Engineer: The target is thioredoxin from Dialister: MIQPIKGVEKVNEVISGGNVIIGVSAPWCGYCRRLRPILEKISEEIDVPIYGLNFDEDQAVAEKYEVDTIPTLLFFRDGKPVDSIVGYGNVGYSELMEFVNKNNVK

The starting binder is a nanobody of 116 residues: QLQLVESGGGLVQAGGSLRLSCTASGSVDLMGWFRQGPGKEREFVAVIDIGDGETYYVDSVKGRFTISRDNAKNTLYLQMNSLKSEDTAVYYCAASSGDYSIRFYWGKGTRVTVSS

Backbone model:
Amino acid sequence: MIQPIKGVEKVNEVISGGNVIIGVSAPWCGYCRRLRPILEKISEEIDVPIYGLNFDEDQAVAEKYEVDTIPTLLFFRDGKPVDSIVGYGNVGYSELMEFVNKNNVK
Amino acid sequence: QLQLVESGGGLVQAGGSLRLSCTASGSVDLMGWFRQGPGKEREFVAVIDIGDGETYYVDSVKGRFTISRDNAKNTLYLQMNSLKSEDTAVYYCAASSGDYSIRFYWGKGTRVTVSS
């Protein structure tokens, strides 16, 4: 289940330990809406928490991590960004799982 | 540089209608309307994808607002019907001239005031 978050303070809190994924999206984004059910399924299958961030409400967070296209998944380890994937076009379950598996290390 | 020229804002009584227009000076892939009410953050209102014509609306305006585009004139419209006081805001035209980049070009905004 993807948990919504808002604000730089909450983002800093959730990324501070372990492996964490932040998905940056917006309600007006067509690819974001199509990707959401795939991400919800993946969130039930992996032990990495996935949080959802609305770009329109948190432009400072998107700017800090240089997100200029949505949907984008940011992978964090112990508070530091380690990888990202842009989730438009032909990105689906297999591509997202590969992204998670390659980054879900210790 | 992409230029966005807005028009159509004004003062209107609750229950009334307004039609906003926005003309883009160049090619765009996505056009839409956002608004910022007094003391509030800017919020999404409606968007149209230029490629496939799909439209999306914030729930609070569904059934009342209609976004449309005249491709020949490169002009975006927002028909606002059954206006309510909570629709009072500065309305901004926004456009992307590339892929689904969130680095929008923005108009200067047009004020809509809905009086009771």

Where do they meet?

Analyst: The site runs across the target's P27 to R34, its D68 to P71 loop, and V86 to N90. Numbering is sequential along each chain, with no antibody scheme. The binder's L30, F34, F44, V47 and F104 gather around target W28, its Y56 rests on R33 and its Y100 on Y31, and its S101, I102 and R103 all meet D68. Every structure and binding outcome here comes from computation, not from experiment.

Engineer: What do D99T, I102V and F104V together do to complex formation?

Analyst: It is predicted to be disfavoured. Binder D99 only grazes the target, but I102 lies against target F55, V67, D68 and I70, and F104 against W28. The variant has no reliable pose. Two smaller valines may leave gaps, though the three replacements cannot be separated.

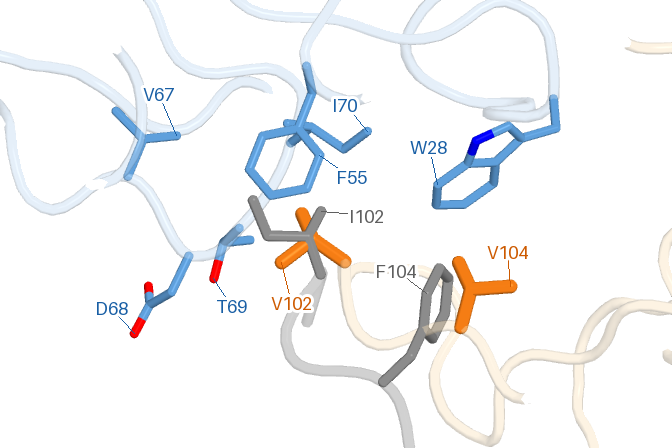
I102V and F104V near target W28, F55, V67, D68 and I70, with old side chains gray, new ones orange and target residues blue. These views use one predicted model apiece and draw its polar contacts as dashes; the description keeps to bonds found in a majority of the models.

Engineer: Is binding worse or better with V47W and S101A?

Analyst: Worse, by prediction. Binder V47 touches target W28, and S101 hydrogen-bonds to the backbone of target D68. Tryptophan may crowd the first contact and alanine has no hydroxyl for the second, but there is no dependable structure to confirm either.

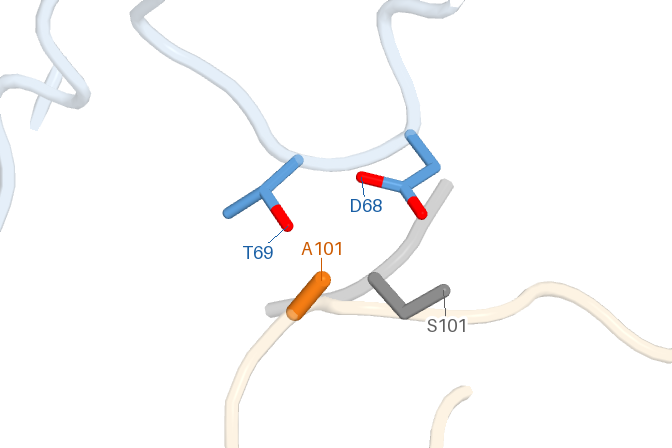
S101A laid onto the earlier pose, beside target D68 and T69.

Engineer: Should I expect L30M, E54Q and I102K to leave binding intact, or change it?

Analyst: Expect a change for the worse. Binder L30 touches target W28, while E54 hardly reaches target R34. The variant cannot be placed confidently. One plausible cost is putting a charged lysine where I102 meets a largely hydrophobic patch.

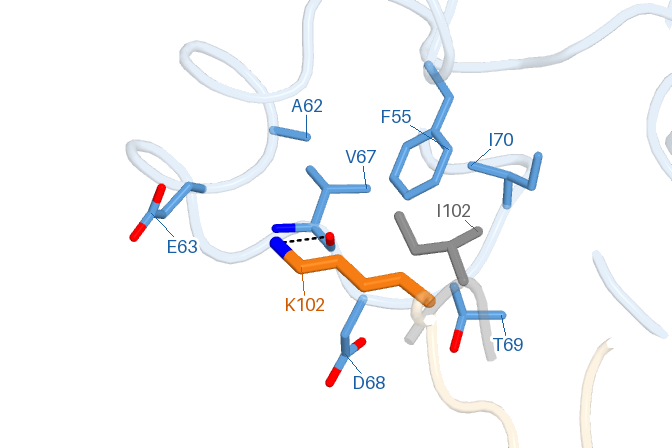
I102K among target F55, V67, D68 and I70.

Engineer: Predict the effect of V47Y, Y100T and F104M on complex formation.

Analyst: It is predicted to be disfavoured, with no convincing pose. Two binder contacts with target W28 change at once, and the ring that lies against target Y31 is gone. Poorer aromatic packing is a reasonable guess.

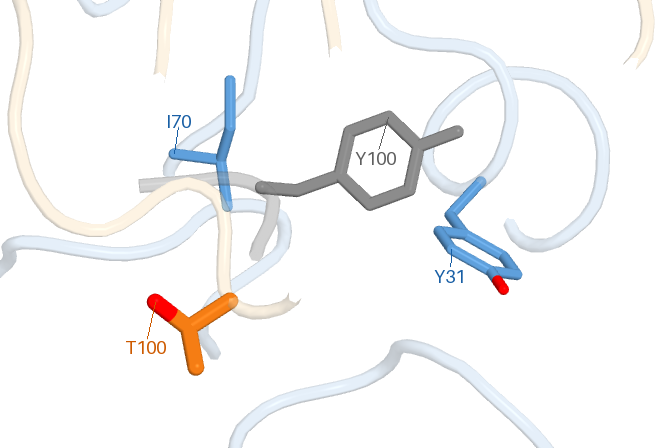
Y100T laid onto the earlier pose, near target Y31 and I70.

Engineer: Worse or better with L30V, E54D and Y100P?

Analyst: Predicted binding is worse, and the binder's placement is uncertain. Valine shortens the side chain facing target W28, and aspartate the one near target R34. Proline removes the ring against target Y31 and restricts the binder's backbone, which could distort that loop.

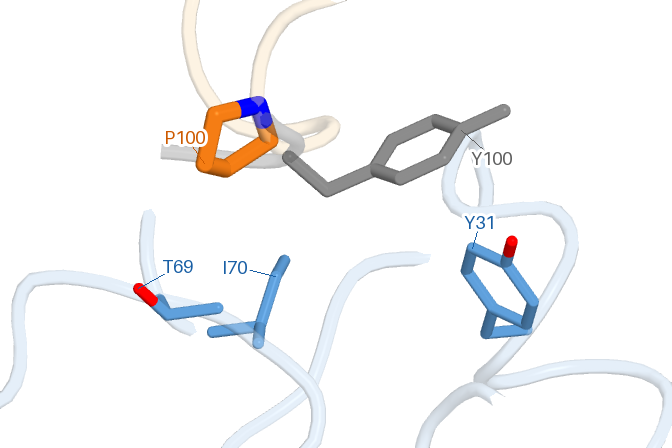
Y100P near target Y31, T69 and I70.

Engineer: Do S101N and R103N leave binding intact, or change it?

Analyst: They leave it about intact in the prediction, so the starting design remains the current lead. Binder S101's hydrogen bond and R103's salt bridge, both to target D68, give way to asparagines that only brush it. Neither interaction seems essential in this design.

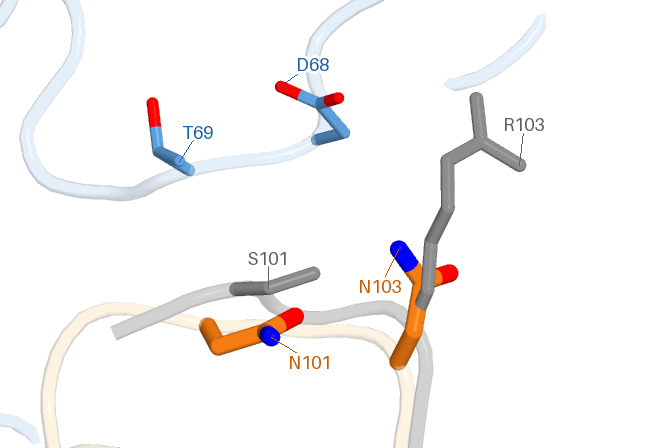
S101N and R103N beside target D68 and T69.

Engineer: How does complex formation fare with D99R, Y100L and F104S?

Analyst: It is predicted to be disfavoured. The binder loses the rings facing target Y31 and W28, and gains a long cation where D99 skims target T69 and Y88. No trustworthy pose emerges, so blaming the lost packing is only an inference.

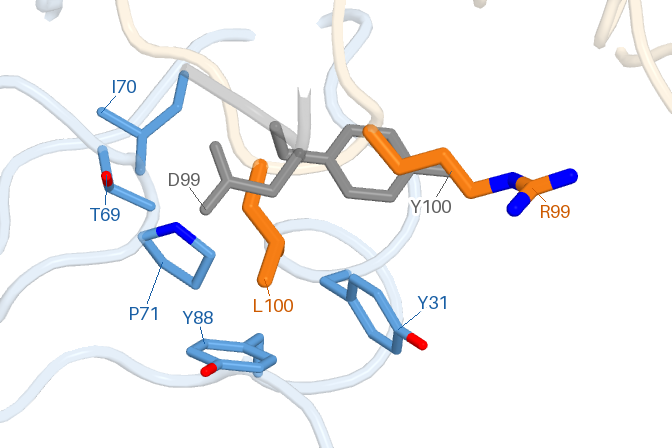
Y100L and D99R near target Y31, T69 and Y88.

Engineer: Is binding worse or better with E54R, D99G and R103Y?

Analyst: Neither; it is predicted to stay about the same. Binder R54 brings a positive charge close to target R34, G99 just grazes target Y88, and Y103 trades the salt bridge with target D68 for packing. The charges look less suitable, and the contacts don't explain why that costs so little. The current lead stands.

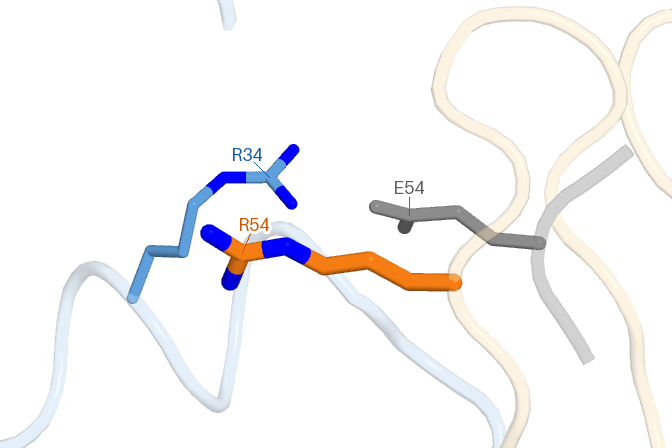
E54R beside target R34.

Engineer: Should I expect Y56R alone to change binding?

Analyst: Yes, for the worse, according to the prediction. Binder Y56 rests against target R33, and an aromatic ring is a good partner for arginine. A second arginine would probably repel it, although the variant gives no reliable pose to inspect.

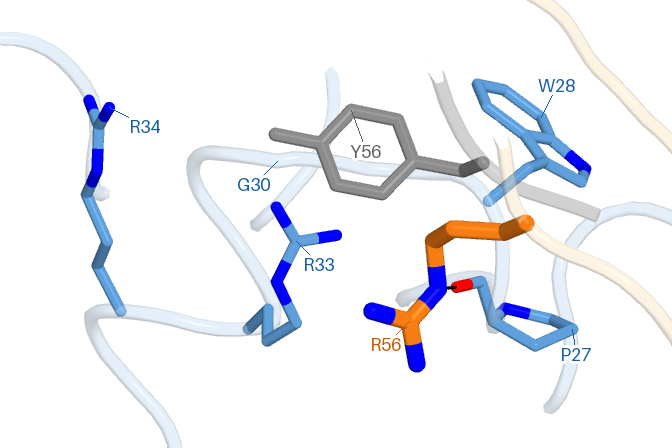
Y56R near target P27, W28, R33 and R34.

Engineer: Predict the outcome of D99N on complex formation.

Analyst: It is predicted to be favoured. Binder D99 scarcely touches target T69 and Y88, whereas N99 settles against Y88. A neutral amide probably sits beside that ring more easily than a carboxylate of similar size. This design becomes the current lead.

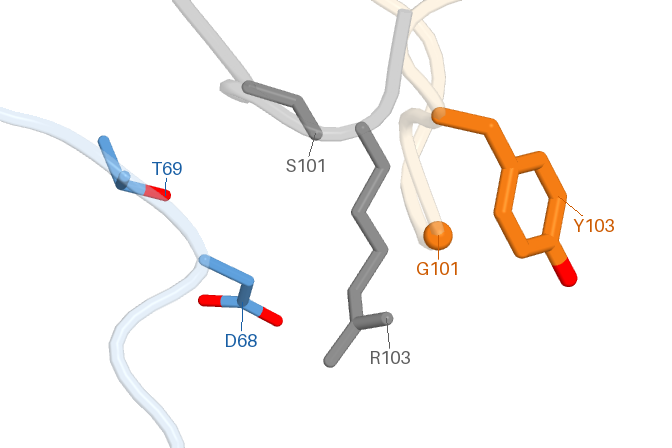
S101G and R103Y laid onto the earlier pose, beside target D68 and T69.

Engineer: Step back to the design that precedes D99N, with S101G and R103Y in the starting binder. Is binding worse or better?

Analyst: Worse than the start, by prediction, and without a settled pose. Both the hydroxyl and the charge that engage target D68 disappear. Since the asparagine pair and R103Y are tolerated in other designs, glycine may be loosening the binder's loop, but it is not isolated. Only D99N carries forward.

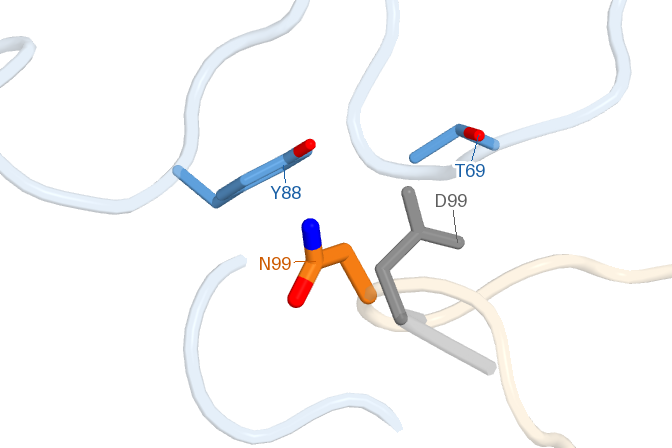
D99N beside target T69 and Y88.

Engineer: On the current lead, do S101F and R103K leave binding intact?

Analyst: No, they are predicted to worsen it. Lysine keeps the charge that pairs with target D68, but phenylalanine puts a bulky ring where serine bonds to that residue's backbone. Crowding is plausible, though the variant cannot be placed with confidence.

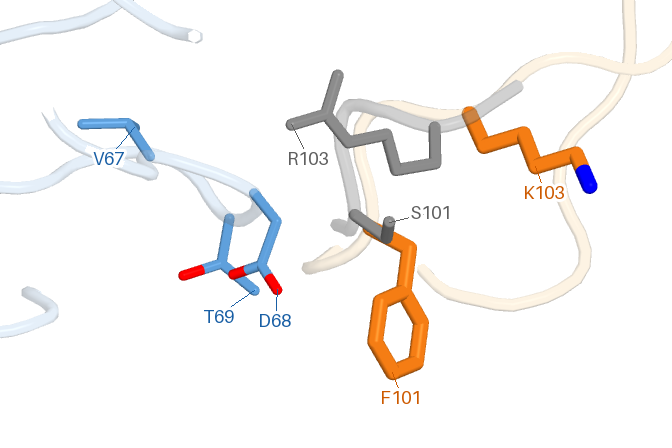
S101F and R103K near target V67, D68 and T69.

Engineer: What do D49Y, N99G and F104L do to complex formation?

Analyst: It is predicted to be favoured, and all three enter the current lead. Binder D49 has no steady contact, whereas Y49 hydrogen-bonds to the backbone of target W28 and G30. Binder L104 still meets W28, and G99 gives up the contact with Y88.

The pose also shifts. Binder L30 leaves target W28, and Y100 moves from target C29 and I70 to lie against Y88 and G89. The new hydrogen bonds are an attractive explanation, but no single replacement can take the credit.

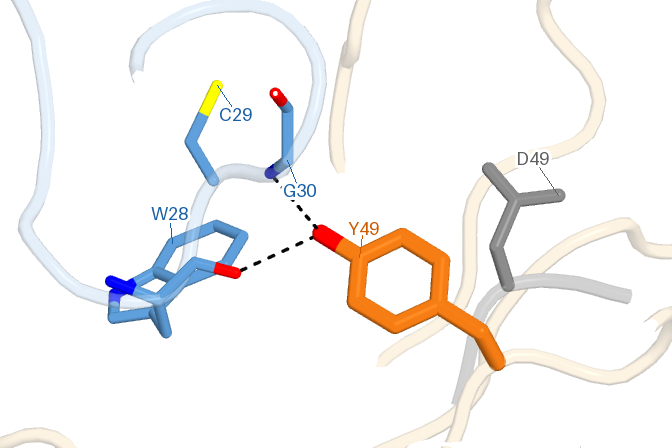
D49Y beside target W28, C29 and G30.

Engineer: Is binding worse or better with Y49L?

Analyst: Far worse, in the prediction, with no credible pose. Leucine cannot make the tyrosine's hydrogen bonds to target W28 and G30, and its branched shape may fit poorly there. Position 49 clearly matters to this lead, whether through bonding or shape.

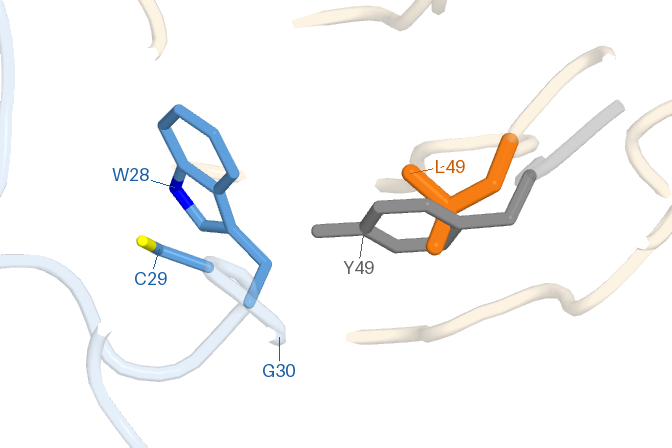
Y49L beside target W28, C29 and G30.

Engineer: Should I expect L30V and R103K to leave binding intact, or change it?

Analyst: Expect a change for the better, and both carry forward. Binder position 30 has no steady contact before or after. K103, like the arginine, lies against target D68 and T69 and forms a salt bridge with D68. Elsewhere, binder D29 gains a hydrogen bond to target Y31. The replaced residues' own contacts don't explain the gain, which may be indirect.

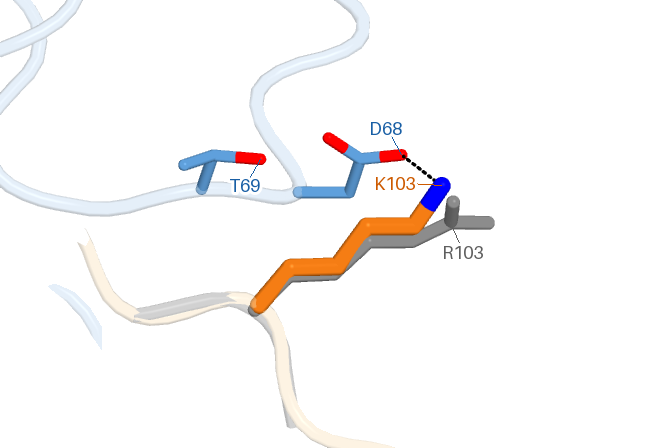
R103K beside target D68 and T69.

Engineer: Predict the effect of V47M and Y100H on complex formation.

Analyst: It is predicted to be strongly disfavoured. Binder M47 still touches target W28, while H100 lies against target Y31 and Y88 instead of Y88 and G89. Binder Y49 gains packing with target G30, and Y56 loses it with target P27. These modest rearrangements don't readily explain so large a drop.

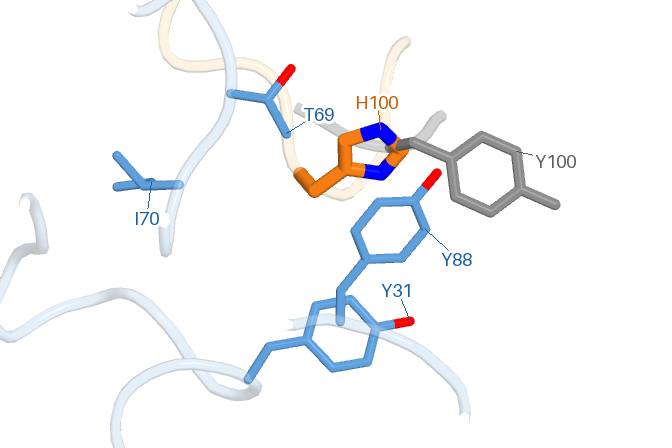
Y100H near target Y31 and Y88, with the old binder laid onto the new pose.

Engineer: Worse or better with Y49M and Y56W?

Analyst: Better, by prediction, making this the current lead. Binder M49 exchanges the tyrosine's hydrogen bonds for packing against target G30 and Y31. Binder W56 keeps target P27 and W28 and also reaches R33, while D52 gains a salt bridge with target R34. So the hydrogen bonds at 49 are dispensable here. Flexible methionine may fit where leucine does not, or the larger ring at 56 may compensate.

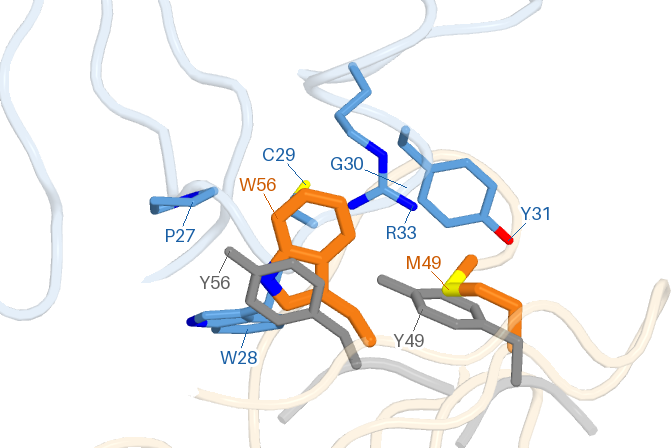
Y56W and Y49M near target P27, W28, G30, Y31 and R33.

Engineer: Does S101F alone leave binding intact, or change it?

Analyst: It is predicted to make it far worse. In the current lead, binder S101 lightly touches target Y31, T69, I70, P71, V86 and G87. The variant has no dependable pose, but those surroundings suggest an enclosed space with too little room for a phenyl ring.

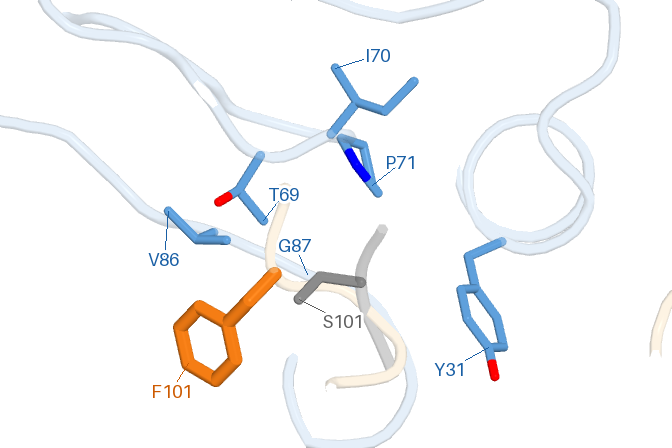
S101F laid onto the earlier pose, among target Y31, T69, I70, P71, V86 and G87.

Engineer: And complex formation with D29E and S101F together?

Analyst: It is predicted to be strongly disfavoured, again with no reliable placement. Lengthening binder D29 could disturb its hydrogen bond to target Y31. However, S101F alone already causes a large loss, so this shows only that glutamate does not rescue it.

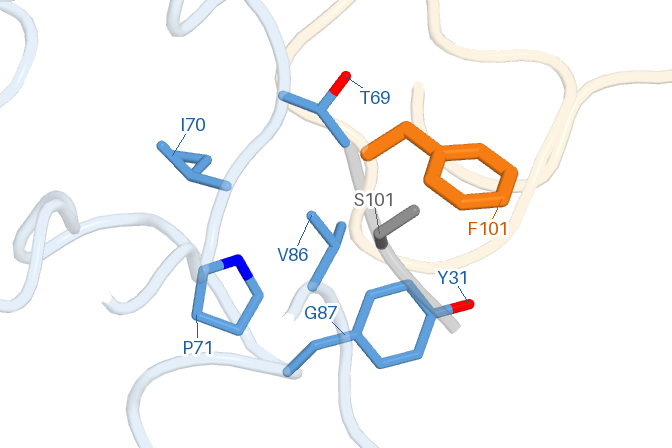
S101F from this paired design, laid onto the earlier pose near target Y31, I70, P71 and V86.

Engineer: Which design comes out best overall?

Analyst: The one carrying L30V, D49M, Y56W, D99G, R103K and F104L. Its predicted binding is far better than the start's, and its modelled interface is moderately confident. Its sequence is: QLQLVESGGGLVQAGGSLRLSCTASGSVDVMGWFRQGPGKEREFVAVIMIGDGETWYVDSVKGRFTISRDNAKNTLYLQMNSLKSEDTAVYYCAASSGGYSIKLYWGKGTRVTVSS

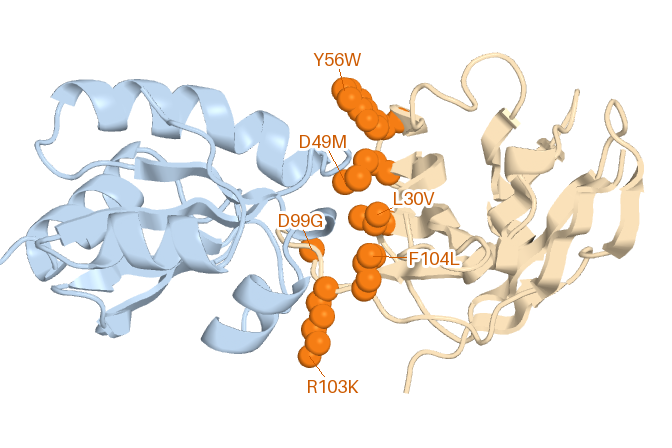
The whole final complex, with the target pale blue, the binder pale orange and side chains that differ from the start as orange spheres.

Engineer: What does this target want from a binder?

Analyst: The predictions favour a hydrophobic cradle for target W28, built from binder F34, F44, V47, W56, I102 and L104. At binder position 56 they favour a broad aromatic ring that also reaches target P27 and R33. Position 49 does well with a hydrogen-bonding tyrosine or, alongside W56, a methionine against target G30 and Y31.

The binder's long loop contributes through its backbone, with G99 bonding to target Y31, Y100 to Y88 and I102 to I70. Binder Y100 also lies against Y88 and G89, and position 101 appears to need a small side chain. Polar partners complete the interface: binder D52 and E54 pair with target R34 and R33, binder K103 with target D68, and binder D29 with target Y31.

The predictions argue against phenylalanine at 101, leucine at 49 and arginine at 56, each harmful on its own. Every design that replaces V47, Y100 or I102 also fares worse, though always with other replacements present, so keeping those three is the cautious choice.